Q: What surface of the target does this nanobody cover? The target is the CutA divalent cation tolerance homolog from Bilateria.

Target sequence: MVASPLLLLVRLSGRLSGGSASSRMAAEAPPAAAGLLSAAFVTCPNETVAKDIARALVERRLAACVNLLPRVTSIYRWQGAVEEDAEVLLMIKTRSSRVPALAEFVRSVHPYEVAEVISVPIQQGNPPYLRWVEEAVAPE

Starting nanobody, numbered sequentially along the chain: QLQLVESGGGLVQAGGSMRLSCAASGTLRIIAMGWHRQAPGKQRELVAKIIADGTKYDDSVKGRFTISRDNTKNTVYLQMNSLKVEDTAVYYCAAIAFYGPEPTYWGQGTQVTVSS

The predicted pose of the binder on its target:
């Protein structure tokens, strides 16, 4: 039986081609970079608060970059009613290990009773950009 | 560095009004300022804070107290109206810098005493 020359070529070609592309994606995505970086999200009442928080996060090296997404509509239940607010969303690129300190800083300056701070891991991305994010954020 | 100096405290009758001021000096740029208070035997608690044009008040003072700041962002005020005996406390000015070695800078405190 067993392996035909064509099947072997497909496996070898798939291994080399899939191995090259698949190995690069696998090597860049899951092992070393998984969980090292995070995108954090903070909701602000307006652009002036958002810009001040964003600038402070970068100046303190708690974030590499902060994008402001203006004109988000927030819909949520509060004290028995559904509320609707116009807000600004911060998307923050940072080290996962710094998210607790980032959340503490945001809580200390944010005007809300409960400041929204959540994060998700960056699973993969453009390697030079991810390296830049890592280098821009103080490890402690 | 950053130094905070409170003024305006003292004795006032219940139902009265008082205005506290806090002047900041130093080289650090300030992102947020606020007022905390500590009554005898209690922990220091937030009264009000301000960042840009965003404000937050403790529920116990909403509608009675107003925080504001100078356009230069170096001075913060607390206008306290309809004062109650339970507002009696040492009031501390607090500031957070955009950048700096300390997480929060504090003033020395000013006593506010509300008599019945």
């Amino acid at each position: 039986m067993v392996a035909s020359p064509l099947l072997l070529l497909v496996r070898l070609s798939g291994r080399l081609s899939g191995g090259s592309a698949s190995s690069r994606m696998a090597a860049e995505a899951p092992p070393a970079a998984a969980g090292l970086l995070s995108a954090a999200f903070v909701t602000c009442p307006n652009e002036t608060v958002a810009k001040d928080i964003a600038r402070a996060l970068v100046e303190r090296r708690l974030a590499a970059c902060v994008n402001l997404l203006p004109r988000v509509t927030s819909i949520y239940r509060w004290q028995g009613a559904v509320e609707e607010d116009a807000e600004v969303l911060l998307m923050i690129k940072t080290r996962s290990s710094r998210v607790p300190a980032l959340a503490e800083f945001v809580r200390s300056v944010h005007p809300y009773e409960v400041a929204e701070v959540i994060s998700v891991p960056i699973q993969q991305g453009n390697p030079p950009y991810l390296r830049w994010v890592e280098e821009a954020v103080a490890p402690e | 560095q950053l130094q905070l100096v409170e003024s305006g405290g003292g004795l006032v009758q219940a139902g009265g009004s008082m205005r506290l001021s806090c002047a900041a000096s130093g080289t650090l740029r300030i992102i947020a300022m606020g007022w905390h208070r500590q009554a005898p035997g209690k922990q220091r608690e937030l009264v009000a804070k301000i960042i840009a044009d965003g404000t937050k008040y403790d529920d116990s003072v909403k509608g009675r107290f107003t925080i504001s700041r100078d356009n230069t962002k170096n001075t913060v005020y607390l206008q306290m109206n309809s004062l109650k005996v339970e507002d009696t406390a040492v009031y501390y000015c607090a500031a957070i810098a955009f950048y700096g070695p300390e997480p929060t800078y504090w003033g020395q405190g000013t006593q506010v005493t509300v008599s019945s």

A: It covers two helical stretches and neighboring loops, where hydrophobic V49, I53, V109 and P111 lie among charged D52, R55, E59, R60 and E113. However believable they seem, all structures and binding effects here are computed, not measured.

Q: The opening round swaps the binder's A to L at position 32, D to N at position 53 and K to R at position 56. What happens?

A: In CDR1, A32 touches target V109. In CDR2, D53 hydrogen-bonds to target N46 and T48, while K56 meets target P111 and Y112 and forms a salt bridge with E113. The trio comes out ahead in the prediction and becomes the parent, the design that further swaps build on. L32 and N53 keep their partners, while R56 retains P111 and E113 without the bridge. Leucine may fill space better, but no swap can be credited alone.

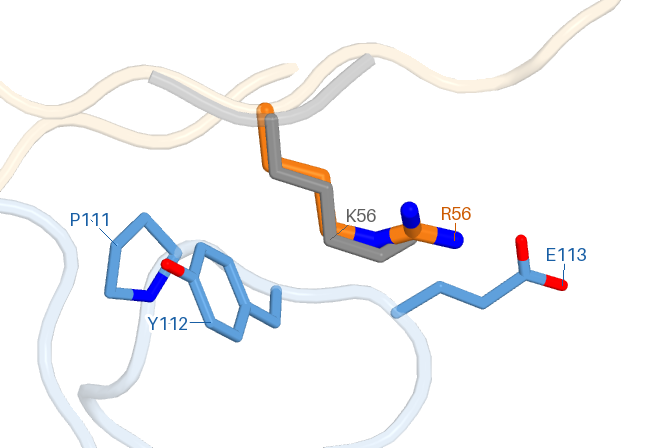
K to R at position 56, with the old side chain gray, the new orange, and target P111, Y112 and E113 blue. Each close-up shows one of several predicted models, with close polar atoms joined by dashes; the description keeps to bonds found in a majority of the models.

Q: What about L to V at position 32 with I to L at position 96?

A: Both old residues touch target V109, and I96, in CDR3, also reaches S108. The variant is far less likely to bind, by the model. No reliable placement emerges, perhaps because this patch is sensitive to side-chain shape.

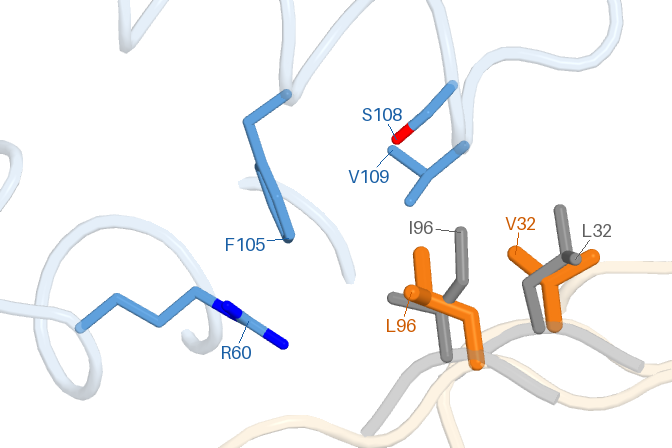
I to L at position 96 and L to V at position 32, near target S108 and V109.

Q: And R to K at position 29, R to Y at position 56 and A to Y at position 97?

A: R29, in CDR1, pairs with target E59, R56 touches target P111 and E113, and A97's backbone bonds to target R60. Together the swaps are predicted to diminish binding. Both tyrosines preserve those contacts, but K29 loses the salt bridge and sits near the target's positive R55, a possible cause.

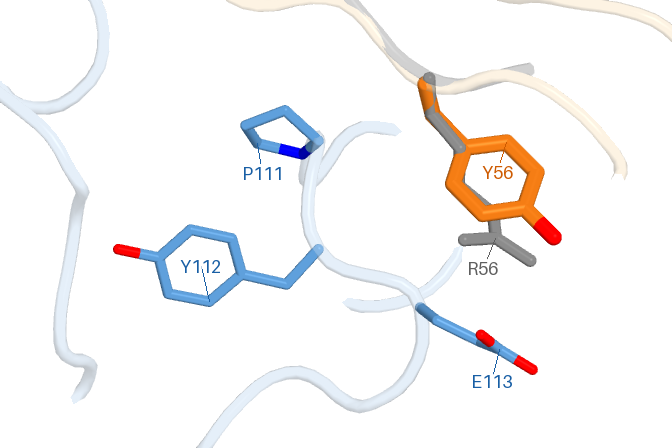
R to Y at position 56, beside target P111, Y112 and E113.

Q: How does Y to S at position 99 fare?

A: This CDR3 tyrosine rests against target E59. The swap is predicted to boost binding and joins the parent. Serine only grazes E59 and R60, so contacts don't explain the gain.

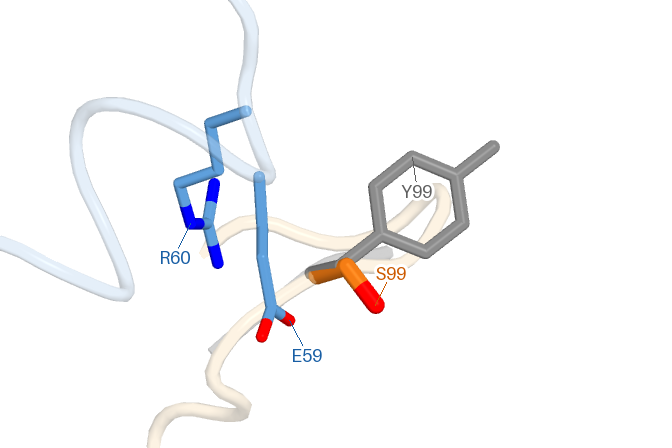
Y to S at position 99, near target E59 and R60.

Q: What does L to I at position 32 do?

A: L32 lies against target V109. Its isomer comes out far behind in the prediction. It still touches V109, but binder N53 loses its hydrogen bond to target T48. Branching next to the backbone may fit poorly here, which could also apply to the earlier valine.

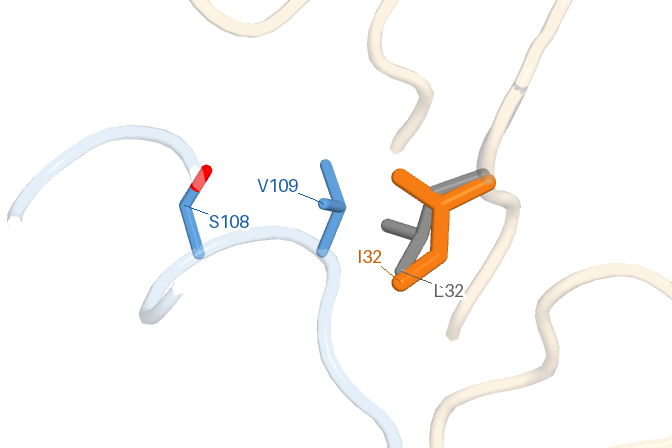
L to I at position 32, beside target S108 and V109.

Q: And R to T at position 29?

A: R29 bridges to target E59, though close to the like-charged R55. With threonine, the design is less likely to bind, by the model. T29 makes no lasting contact, suggesting that arginine's long reach to E59 outweighs the repulsion.

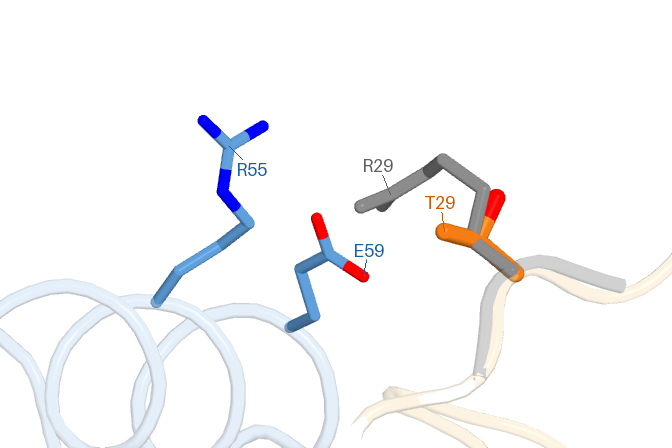
R to T at position 29, with target R55 and E59.

Q: The next round pairs I to D at position 51 with T to S at position 55. What follows?

A: In CDR2, I51 nestles against target D52, I53, V109 and P111, while T55 just brushes P111. The pair is predicted to diminish binding sharply, and no dependable complex forms. Burying a charge in a mostly hydrophobic patch is the likelier cause.

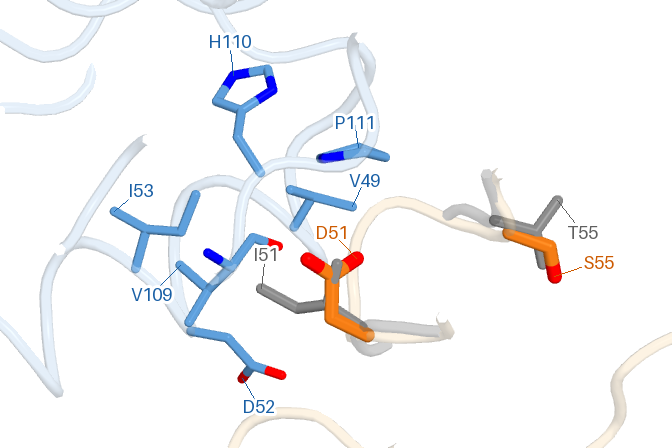
I to D at position 51 and T to S at position 55, overlaid on the parent's pose near target I53, V109 and P111.

Q: What of G to A at position 54 with A to P at position 97?

A: G54, in CDR2, skims target V49 and P111, and A97 bonds through its backbone to target R60. This design comes out ahead in the prediction and is the new parent. A54 settles against P111, P97 keeps the bond, and binder S99 now rests on target E59. The added methyl may improve packing, or proline may steady CDR3.

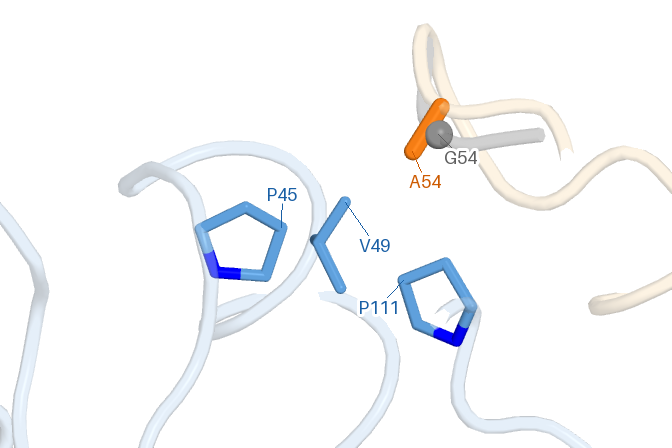
G to A at position 54, near target V49 and P111.

Q: And R to K at position 56 with F to A at position 98?

A: R56 touches target P111 and E113. F98, in CDR3, covers target D52, R55 and A56 and bonds through its backbone to R60. By the model, the variant is much less likely to bind. K56 regains its salt bridge but leaves P111, and A98 keeps only A56. Losing the ring probably costs more.

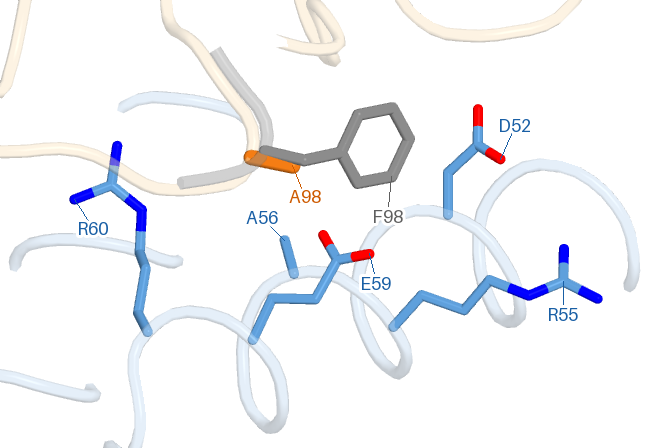
F to A at position 98, facing target D52, R55, A56 and R60.

Q: How about I to H at position 31, I to Y at position 51 and A to Y at position 54?

A: I31, in CDR1, and I51 share target I53 and V109, while A54 touches target P111. The combination falls far behind in the prediction, with no trustworthy pose. Three bulky rings may overcrowd the patch.

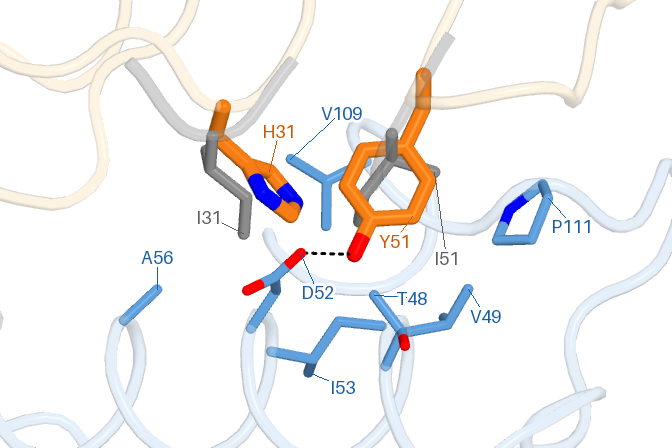
I to Y at position 51 and I to H at position 31, near target I53, V109 and P111.

Q: What about F to N at position 98 alone?

A: F98 spans target D52, R55 and A56. The swap is predicted to diminish binding. N98 keeps A56 and the backbone bond to target R60 and adds a hydrogen bond to E59, which apparently cannot replace the ring's broad contact.

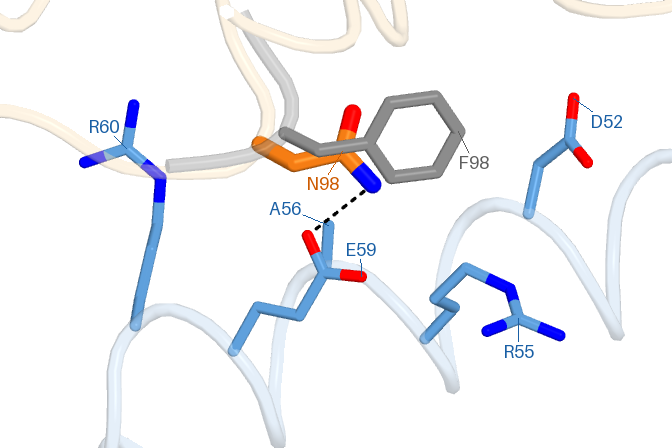
F to N at position 98, near target A56, E59 and R60.

Q: And R to E at position 56?

A: R56 lies along target P111 and E113. Glutamate comes out behind in the prediction. It loses that packing and puts a negative charge near E113, so repulsion is plausible. Binder K49 also loses its bond to the backbone of target S108.

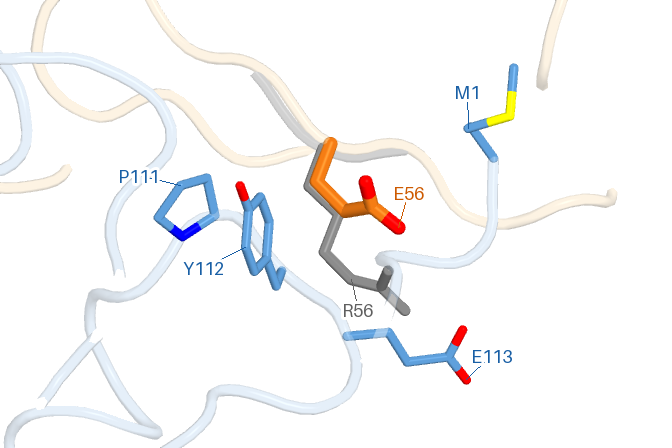
R to E at position 56, beside target P111, Y112 and E113.

Q: What comes of A to N at position 52 with P to Y at position 97?

A: A52, in CDR2, sits on target T48 and V49, and P97's backbone bonds to target R60. This round is predicted to diminish binding greatly. N52 trades its packing for a hydrogen bond to target D52, while Y97 keeps the R60 bond. Lost packing or a looser loop could be responsible.

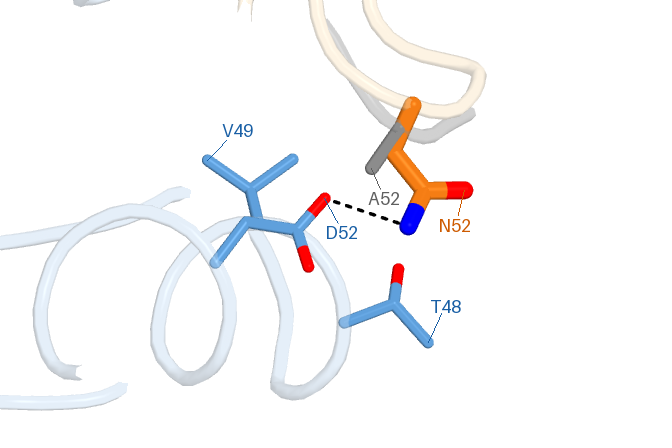
A to N at position 52, near target T48, V49 and D52.

Q: And R to M at position 29, L to W at position 32 and I to L at position 96?

A: R29 pairs with target E59, while L32 and I96 meet target V109. The result is far less likely to bind, by the model, and finds no convincing placement. Methionine cannot form the salt bridge and tryptophan may be too large, but the effects cannot be separated.

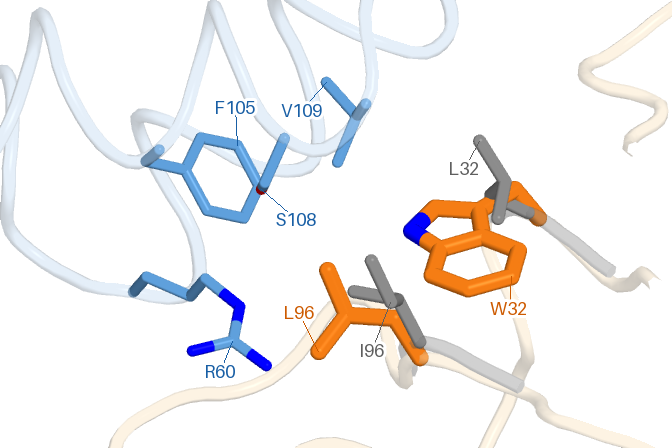
I to L at position 96 and L to W at position 32, near target S108 and V109.

Q: How does R to T at position 29 do alongside F to Y at position 98?

A: R29 reaches target E59, and F98 covers target D52, R55 and A56. The pair lands behind the parent in the prediction. Y98 keeps the old contacts and adds a hydrogen bond to D52, while T29 again has no steady partner. Threonine alone could account for the setback.

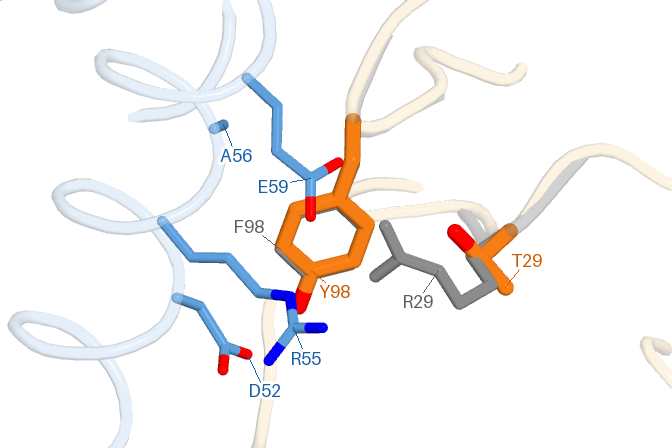
F to Y at position 98 and R to T at position 29, with target D52, R55, A56 and E59.

Q: What about F to W at position 98?

A: Besides its ring contacts, F98 has the backbone bond to target R60. Tryptophan comes out far behind in the prediction. It covers the same residues but loses that bond, and binder G100 bonds to R60 instead. Binder I31 also leaves target V109, suggesting that the larger ring shifts the loops.

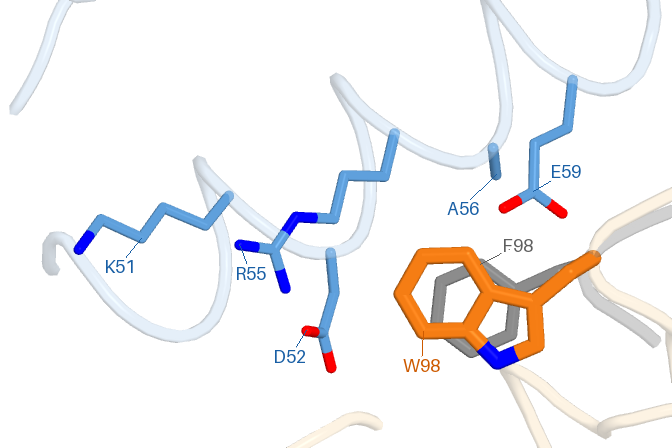
F to W at position 98, against target D52, R55 and A56.

Q: And R to Q at position 56 with F to D at position 98?

A: R56 meets target P111 and E113, and F98 holds target D52, R55, A56 and R60. The swaps are predicted to diminish binding severely. Q56 keeps only P111, and D98 only A56. A short acid probably substitutes poorly for a ring near the target's acidic D52.

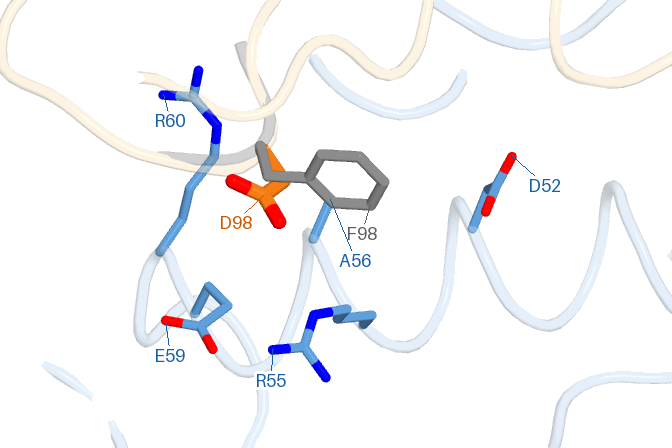
F to D at position 98, near target D52, R55, A56 and R60.

Q: Which design is best overall?

A: The parent carrying L32, N53, A54, R56, P97 and S99, which comes out far ahead of the start in the prediction, with a confidently modelled interface.

Its sequence: QLQLVESGGGLVQAGGSMRLSCAASGTLRIILMGWHRQAPGKQRELVAKIIANATRYDDSVKGRFTISRDNTKNTVYLQMNSLKVEDTAVYYCAAIPFSGPEPTYWGQGTQVTVSS

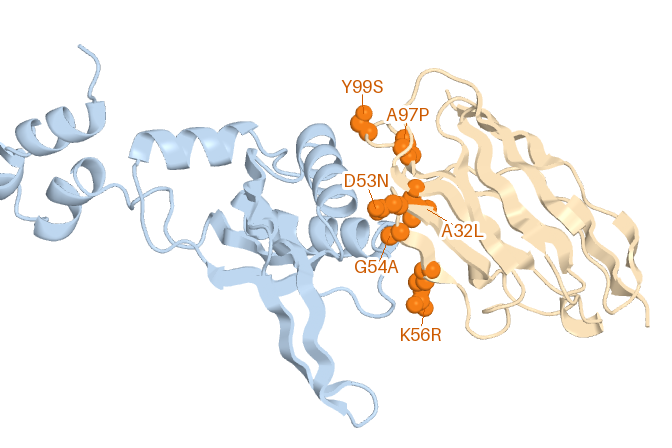
The final complex, with the target pale blue, the binder pale orange and side chains changed from the start as orange spheres.

Q: What does this target want from a binder?

A: The predictions favor closely fitted aliphatic side chains, binder I31, L32, I51 and I96, around target V109, with small alanines at 52 and 54. They favor phenylalanine at 98, though tyrosine remains possible, and backbone bonds from 97 and 98 to target R60. Serine is preferred to tyrosine at 99. Arginines at 29 and 56 suit target E59 and E113, while binder K49 and N53 supply hydrogen bonds.

They disfavor isoleucine at 32, threonine at 29, an acid at 56, and either small residues or tryptophan at 98. Charge or bulk at 51 also looks risky, though that evidence comes only from combined swaps.